# A nanobody interface on a Lentisphaera 4,5-dioxygenase

The surface covered by the nanobody (VHH) on its target, a 4,5-dioxygenase from Lentisphaera, consisted mostly of loops, together with parts of strands and helices. All complexes were modelled, and the binding outcomes drawn from them were predictions, not measurements.

Target sequence (possibly a single domain): MNSSPRPINNYESYHAHVYFNDSTESLAQQIYTSIDKEFNFDLGRIHLKPVGPHTQWMFQVAFTANDFETFINWLESNRQDLSILIHPLSGDNYQDHSEHAQWLGQKLELDLKIFEH

Starting nanobody: QVQLVETGGGLVQPGGSLKLSCAASGSISSRNDMGWYRQAPGKQRELVATMLPGRAFLSEDSVKGRFTISRDNAKNTVYLQMNSLKPEDTAVYYCNAIDVENLLDEYWGQGTQVTVSS

The two are predicted to dock like this:
């Protein structure tokens, strides 16, 4: 299923969502800590429940076009089997989580109904 | 600036009931995920229940059947009805809100004490 094309840098600002579950929580926390130490990005809290459109546990990382290639390479080298959503901040949340969503690893289902109104 | 104000805590006997209320004010979008966590002395904060606007609510297994979460979207207020209370439910209960429109910004209330004691 997962030969997702490499994410393309077409916008100015992005979020990465690193997904995990109870069996991969330690890896997710390790990645979280490494991002905090190696980059100067805004990190959200680690969420141990589904939130918004996200159907698995995750944490959010905000980054920009200037860091895109470096960060994507780093994520690919460190994520192991975790899925990661990369989406732009275009002003249209629905499109950002659908048409503009890009993936590292296996694509996951998102609950987009939160954005339809 | 977003503020969450919890009310309804207190001292109750085992088997009793309490209803917690949390009102959100300030610049939070109408698309927010509100809920309740609790923290007993010496323990970590744990999820009790959450509710998405206009969608199914979630409850943790340990309180399922005893606690009910509900919401008044017009007042941006979430309620936790707690029935059949047990001493193990003694904790500070915290309201939580996550603004799903604005980059998952997260807010916490100051907490309200619930004490279940005979």
């Amino acid at each position: 299923m997962n030969s997702s094309p490499r994410p393309i840098n077409n916008y100015e600002s992005y979020h990465a969502h690193v997904y995990f579950n109870d069996s991969t929580e330690s890896l997710a926390q390790q990645i979280y800590t490494s991002i905090d130490k190696e980059f100067n990005f805004d990190l959200g809290r680690i969420h141990l429940k589904p939130v918004g459109p996200h159907t698995q546990w995750m944490f959010q990382v905000a980054f920009t076009a200037n860091d895109f290639e470096t960060f994507i390479n780093w994520l690919e080298s460190n994520r192991q089997d975790l899925s990661i959503l990369i989406h732009p901040l275009s002003g249209d949340n629905y499109q950002d989580h659908s048409e503009h969503a890009q993936w590292l690893g296996q694509k996951l289902e998102l609950d987009l109904k939160i954005f339809e109104h | 600036q977003v503020q969450l104000v919890e009310t309804g805590g207190g001292l109750v006997q085992p088997g009793g009931s309490l209803k917690l209320s949390c009102a959100a004010s300030g610049s939070i979008s109408s698309r927010n995920d509100m809920g309740w966590y609790r923290q007993a002395p010496g323990k970590q904060r744990e999820l009790v229940a959450t509710m998405l606007p206009g969608r199914a609510f979630l409850s943790e297994d340990s309180v399922k059947g005893r606690f009910t979460i509900s919401r008044d979207n017009a007042k941006n207020t979430v309620y936790l009805q707690m029935n059949s209370l047990k001493p193990e439910d003694t904790a500070v209960y915290y309201c939580n809100a996550i603004d799903v429109e604005n980059l998952l910004d997260e807010y916490w209330g100051q907490g309200t004490q619930v004490t279940v004691s005979s």

Residues were numbered sequentially along each chain, not by an antibody scheme, and all mutations were in the binder. Each variant was built on and compared with the reference, the best design so far. Mutations were carried forward only where stated.

## CDR3 and the target surface

Leu104Tyr was made in the starting design, which had no reliable pose from which to assign contacts to Leu104. The model suggested that the mutation left recognition of the target about the same. The variant could not be placed reliably either, so it offered no structural explanation.

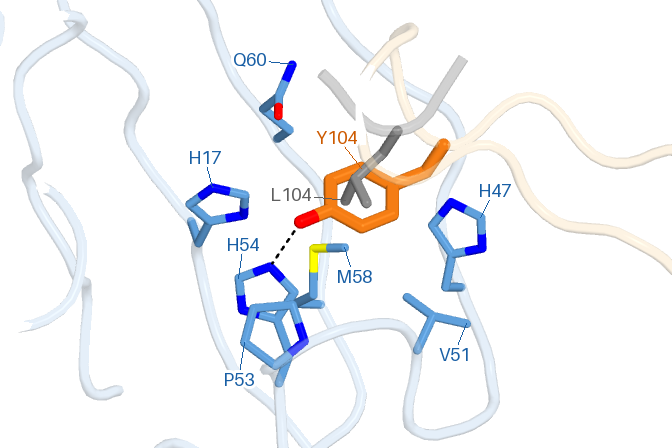
Leu104Tyr, with the old side chain in gray, the new one in orange and target residues, including His17, His47 and Gln60, in blue. These views use one predicted model apiece and draw its polar contacts as dashes; the description keeps to bonds found in a majority of the models.

Glu101Ile replaced an acidic CDR3 residue whose contacts were likewise undefined. The variant was predicted to gain affinity and became the reference. The binder now took a defined pose, with Ile101 against target Asn93 and Phe115. A hydrophobic side chain probably suited the aromatic ring better than a carboxylate, which is costly to remove from water.

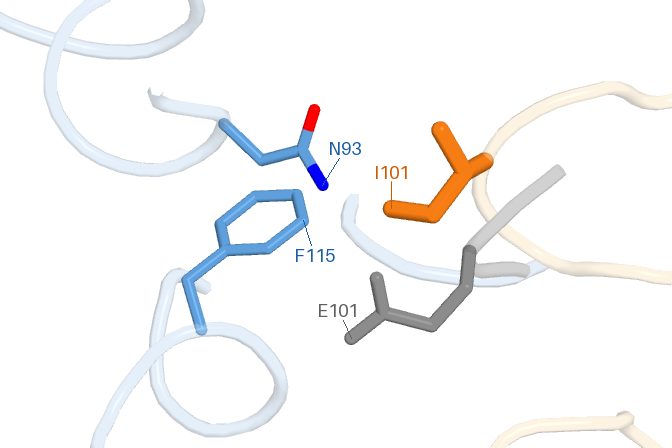
Glu101Ile beside target Asn93 and Phe115.

Leu104Asp altered a leucine that now rested on target Asp42 and Leu43. It pushed predicted binding sharply downward, and the pose became uncertain again. Repulsion between the new carboxylate and target Asp42 was a plausible cause.

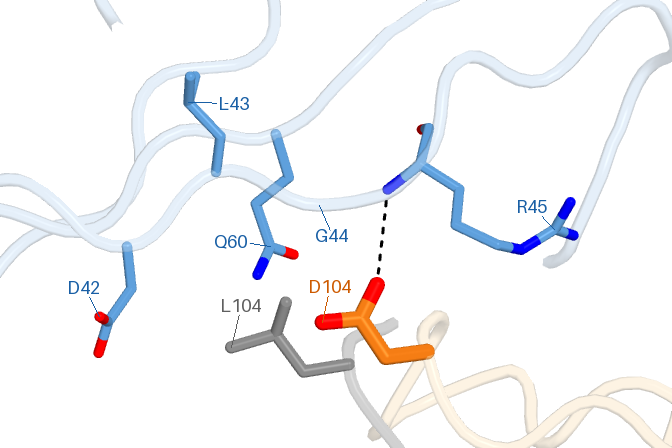
Leu104Asp with target Asp42 through Arg45 and Gln60.

Ile101Asn put a polar amide where isoleucine had met target Asn93 and Phe115. Computed binding went down. Asn101 only grazed target His15, and binder Phe57 left target Pro50. The loss of hydrophobic packing at position 101 likely accounted for the decline.

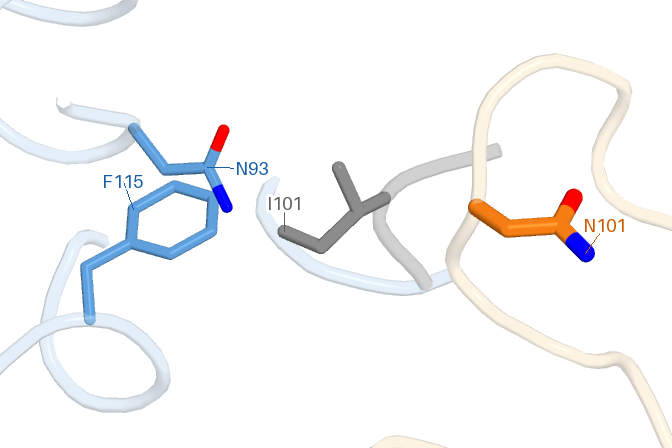
Ile101Asn with target Asn93 and Phe115.

Asn96Gln + Asn102Ser + Leu103Thr + Leu104Tyr changed CDR3 more broadly. Binder Asn96 and Asn102 had lightly touched target Arg45 and Gln60, respectively. Leu103 had covered target Val51, Met58 and Gln60, and Leu104 had lain on target Asp42 and Leu43. By prediction, the combination was probably neutral.

In a shifted pose, Gln96 hydrogen-bonded to target Lys49, Ser102 made a backbone hydrogen bond with target Gln60, and Thr103 brushed that glutamine. Tyr104 lay among target His17, His47, Val51, Met58 and Gln60 and bonded to target His54. Losses elsewhere, including the contact of binder Ile101 with target Asn93, may have offset these gains.

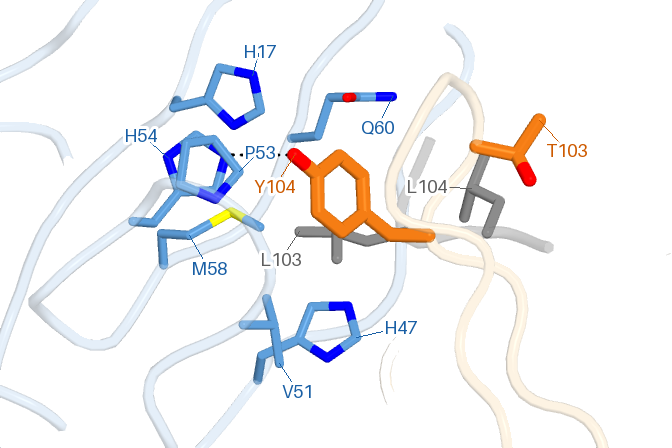
Leu104Tyr and Leu103Thr near target His17, His47, His54 and Gln60, with the old binder superimposed on the new pose.

## The helical patch around target Ile114 and Phe115

Ile101Leu exchanged the residue on target Asn93 and Phe115 for its isomer. The model suggested that this hindered recognition. Leu101 kept only the phenylalanine contact, and binder Leu103 came away from target Val51, Met58 and Gln60, although some contacts formed elsewhere. The position appeared to need the β-branched shape of isoleucine as well as hydrophobicity.

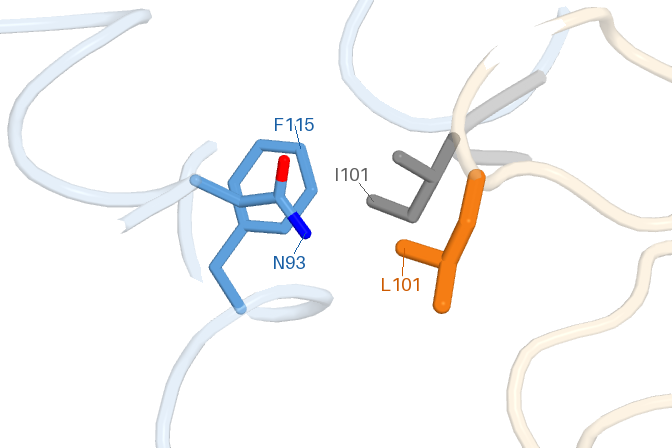
Ile101Leu near target Asn93 and Phe115.

Arg31Lys kept the charge of a CDR1 residue that had just reached target Ile114. The variant was expected to lose affinity. Lys31 packed against that isoleucine and binder Ile98 gained target Val51, while binder Phe57 lost target Pro50. These contacts did not clearly explain the decline.

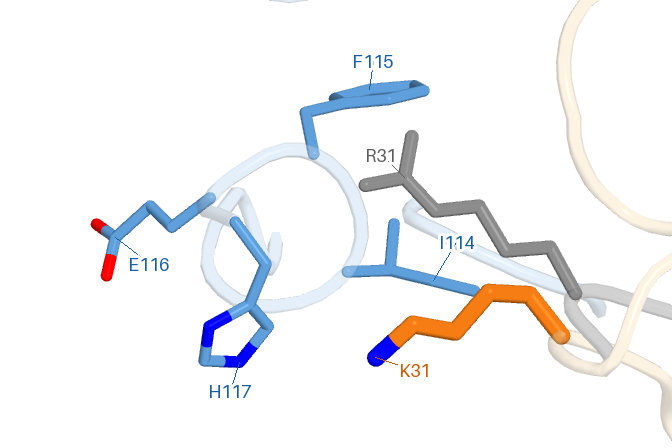
Arg31Lys alongside target Ile114 through His117.

## Around target Arg45, Gly52 and Gln60

Arg55Gly + Val100Ile + Leu103Ala + Glu106Asp spanned CDR2 and CDR3. Binder Arg55 and Glu106 had formed salt bridges with target Asp111 and Arg45, respectively. Val100 had touched target Gly52 and Ile114, and Leu103 had covered target Val51, Met58 and Gln60. Together, the mutations pushed predicted binding upward, and all entered the reference.

Gly55 had no persistent contact, Ile100 and Asp106 kept their predecessors' partners, and Ala103 sat against target Gln60 with a backbone hydrogen bond. Binder Pro53, Asn96 and Ile98 engaged target Gly52, Arg45 and His47, respectively, while binder Tyr37, Leu47 and Phe57 lost contacts. CDR3 may have seated more closely, but no mutation could be credited from this variant alone.

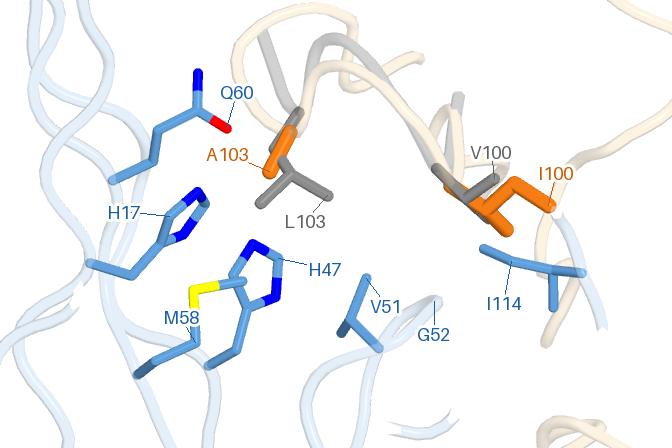
Leu103Ala and Val100Ile with target Val51, Gly52, Met58, Gln60 and Ile114.

Asp106Glu restored the longer acid at the salt bridge with target Arg45. Modelled binding went down. The bridge survived, but the arginine hydrogen-bonded to binder Tyr37 instead of Asn96, and binder Asn102 lost its bond to target Gln60. This reversal isolated a contribution from aspartate, whose shorter reach probably suited the neighbouring hydrogen bonds.

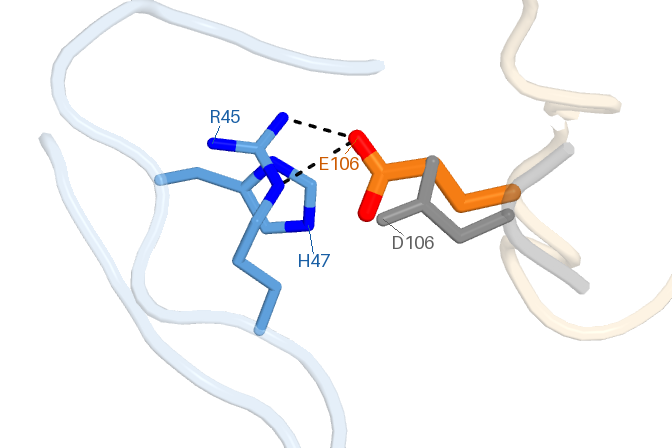
Asp106Glu beside target Arg45 and His47.

## CDR2 and the target loop at Lys49 and Pro50

Leu58Ile altered a CDR2 residue in marginal contact with target Lys49. The model marked it as probably a worse binder. Ile58 and binder Leu47 both packed against the lysine, but binder Pro53 left target Gly52. Closer contact here may have disturbed the fit nearby.

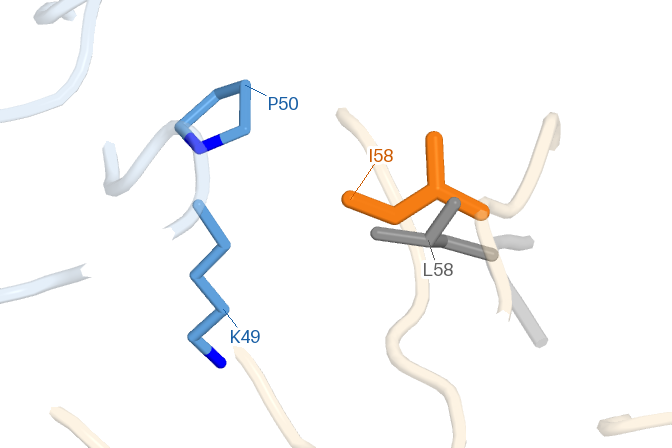
Leu58Ile with target Lys49 and Pro50.

Leu58Tyr placed an aromatic ring at the same position beside target Lys49. The model suggested that it strongly hindered recognition. Tyr58 lay on target Pro50, and binder Asp33 gained a salt bridge with target Lys49. However, binder Pro53 again lost its packing, and binder Asn96 and Asn102 lost their bonds to target Arg45 and Gln60. The added bulk probably unseated CDR3.

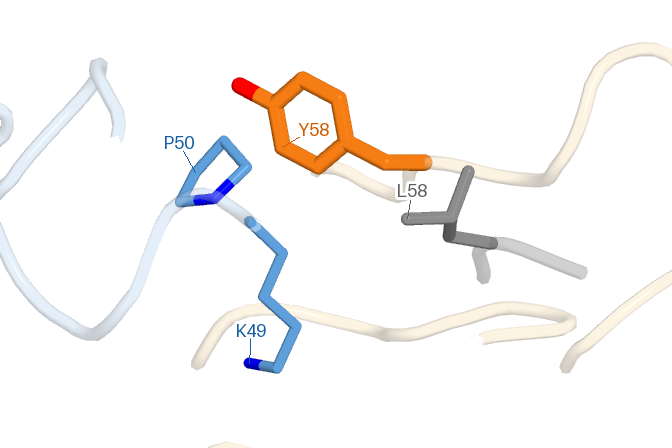
Leu58Tyr near target Lys49 and Pro50.

Leu58Ile + Ile101Leu + Asn102Asp + Leu104Ser changed residues that had, in order, grazed target Lys49, rested on target Asn93 and Phe115, hydrogen-bonded to target Gln60, and covered target Asp42 and Leu43. The variant was predicted to lose a great deal of affinity. Leu101 and Asp102 kept those partners, Ile58 had no lasting contact, and Ser104 only skimmed target Gly44 and Gln60. Target Arg45 lost binder Asn96 and Trp108. Leu58Ile and Ile101Leu had each been unfavorable alone, but the loss could not be apportioned.

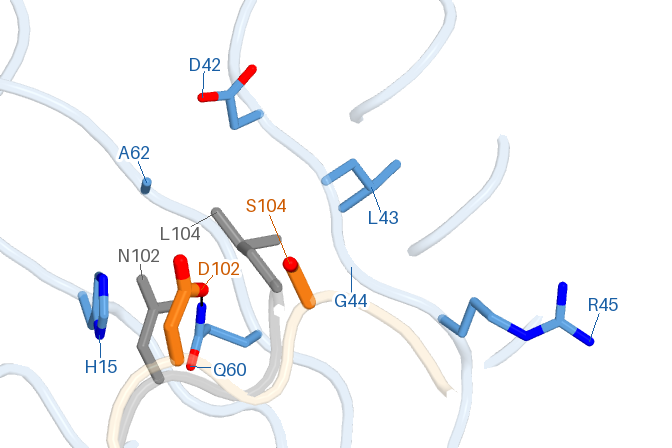
Leu104Ser and Asn102Asp with target His15, Asp42, Gly44 and Gln60.

Leu52Asn replaced a leucine that packed against target Pro50. It pushed computed binding far downward. Asn52 hydrogen-bonded to target Asp111 instead, while binder Ile101 left target Phe115 and binder Asn96 lost its bond to target Arg45. The new polar contact apparently could not replace nonpolar support against the proline ring.

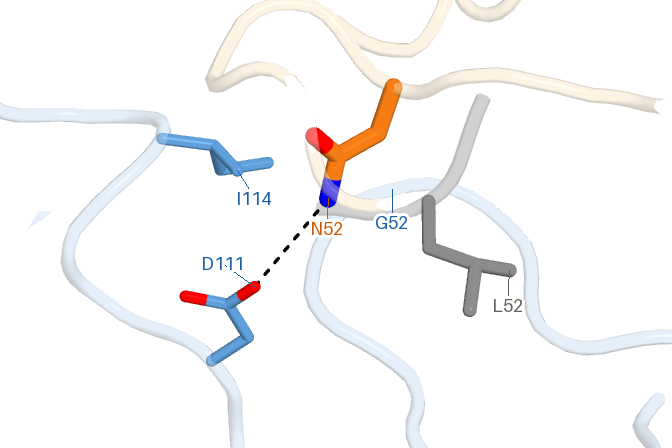
Leu52Asn with target Gly52, Asp111 and Ile114, the old binder overlaid on the new pose.

Leu52Ile changed only the branching of the residue on target Pro50. Predicted binding went down. Ile52 retained the proline contact, but binder Arg31 lost its hydrogen bond to the backbone of target Ile114, and binder Trp108 left target Arg45. Despite gains near target Lys49, the altered shape seemed to disturb the wider fit.

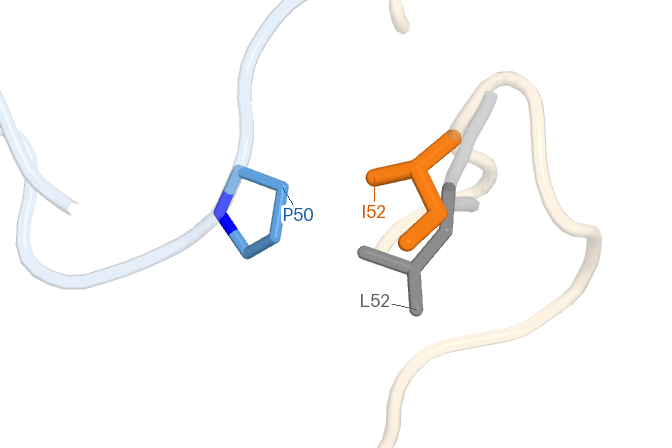
Leu52Ile beside target Pro50.

## CDR1 and CDR3 across the target's helices and loops

Arg31Leu + Gly54Leu + Ile101Leu + Asp106Glu involved every CDR. Arg31 had bonded to the backbone of target Ile114, Gly54 had no stable partner, Ile101 had met target Asn93 and Phe115, and Asp106 had paired with target Arg45. By prediction, this was probably a worse binder.

The pose shifted, with Leu31 on target Ile114 and Phe115 and Leu54 on target Asp111. Glu106 kept the salt bridge, but Leu101 scarcely reached its partners, and CDR3 lost hydrogen bonds to target Arg45 and Gln60. The new packing likely failed to compensate for a looser CDR3.

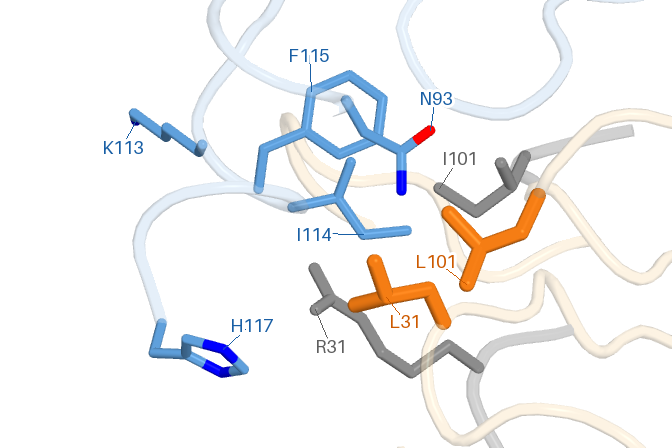
Arg31Leu and Ile101Leu with target Asn93, Ile114 and Phe115.

Leu104Phe enlarged the residue lying on target Asp42 and Leu43. The model suggested that it hindered recognition. Phe104 touched target Asp42 and Gln60, while binder Asn102 and Ala103 lost their hydrogen bonds to that glutamine. The ring may have crowded them out.

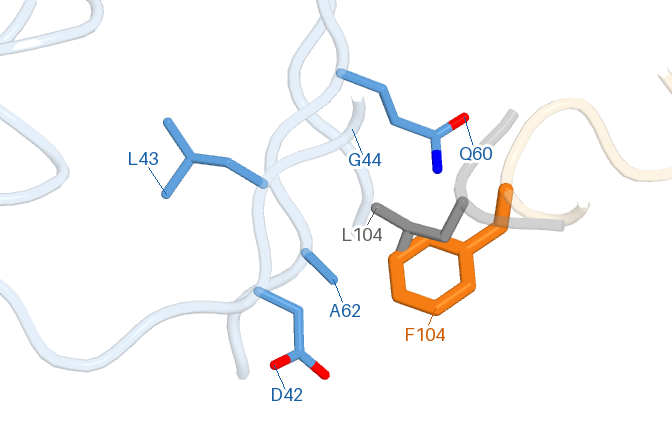
Leu104Phe among target Asp42, Leu43, Gly44 and Gln60.

Ile98Thr put a smaller, more polar side chain where isoleucine had packed against target His47 and Val51. The variant was expected to lose much of its affinity. No dependable pose remained, suggesting that this hydrophobic contact helped anchor CDR3.

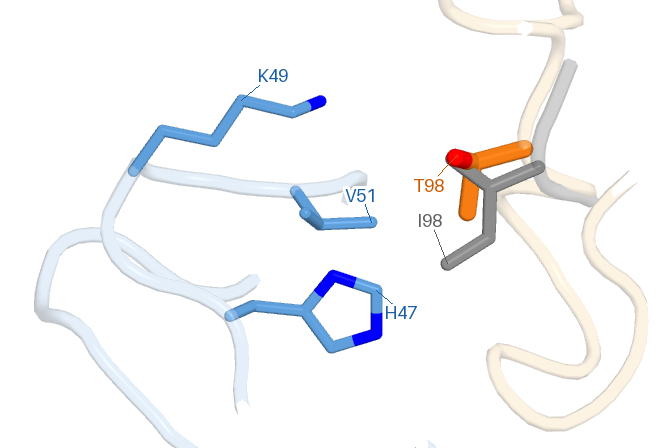
Ile98Thr with target His47, Lys49 and Val51.

Arg31Leu, tested alone, replaced the hydrogen-bond donor to the backbone of target Ile114. It pushed modelled binding downward. Leu31 made only glancing contact there, binder Ile101 left target Phe115, and binder Asn102 lost its bond to target Gln60. Since lysine had also fared worse, the reach or bonding geometry of arginine may have mattered beyond its charge.

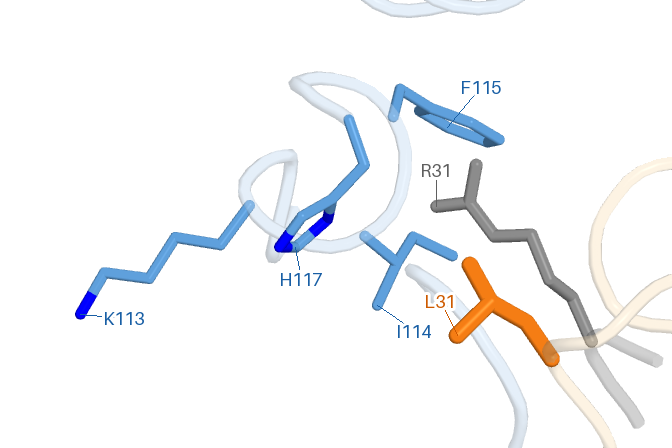
Arg31Leu near target Lys113, Ile114, Phe115 and His117.

Leu104Asn placed a neutral amide where leucine had rested on target Asp42 and Leu43. Predicted binding went up, and the variant became the reference. Asn104 hydrogen-bonded to the backbones of target Asp42 and Gly44 and the side chains of target Asp42 and Gln60. Binder Ala103 gained a backbone bond with target His47, and binder Leu47 and Thr50 engaged target Lys49.

An amide both donates and accepts hydrogen bonds, which probably suited this polar site. Aspartate had offered a similar shape but a negative charge and no side-chain donor, while serine may have been too short.

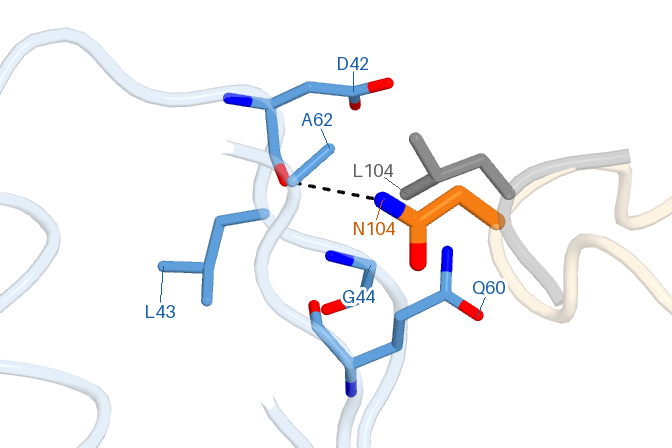
Leu104Asn among target Asp42, Leu43, Gly44 and Gln60.

## The whole interface

The best design carried Arg55Gly + Val100Ile + Glu101Ile + Leu103Ala + Leu104Asn + Glu106Asp. It was predicted to bind far better than the starting nanobody, and its interface was modelled with moderate confidence.

Final nanobody: QVQLVETGGGLVQPGGSLKLSCAASGSISSRNDMGWYRQAPGKQRELVATMLPGGAFLSEDSVKGRFTISRDNAKNTVYLQMNSLKPEDTAVYYCNAIDIINANDDYWGQGTQVTVSS

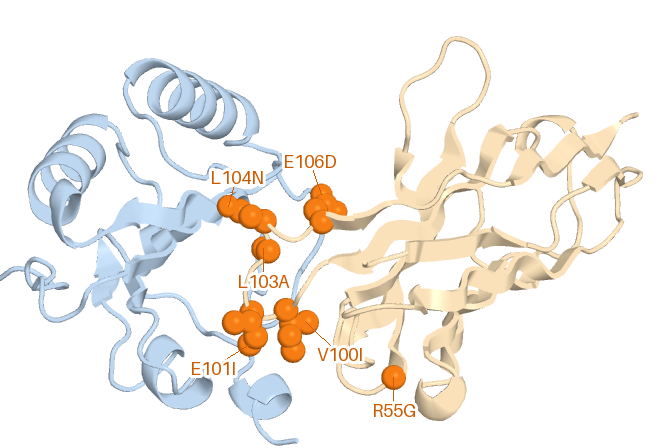
The final complex, with the target in pale blue, the binder in pale orange and side chains that differ from the start as orange spheres.

The predictions favored an interface carried mainly by CDR3. Its hydrophobic part used isoleucines: Ile98 on target His47 and Val51, Ile100 on target Gly52 and Ile114, and Ile101 on target Asn93 and Phe115. Its polar part used short side chains: a neutral amide at 104 between target Asp42, Gly44 and Gln60, Asn102 and the Ala103 backbone at target Gln60, and Asp106 with Asn96 at target Arg45. Binder Trp108 also lay against that arginine, and binder Leu47 and Thr50 held target Lys49. The separate contributions of Gly55, Ile100 and Ala103 were never isolated.

The predictions also favored keeping binder Arg31, Leu52 and Leu58, although none was a prominent contact in the final model. They disfavored aspartate or phenylalanine at 104, polar residues at 52, 98 and 101, the longer acid at 106, and tyrosine at 58. Even exchanges between leucine and isoleucine were unfavorable at 52, 58 and 101, and new contacts elsewhere generally did not help when CDR3 lost its hold on target Arg45, Gln60 or Phe115.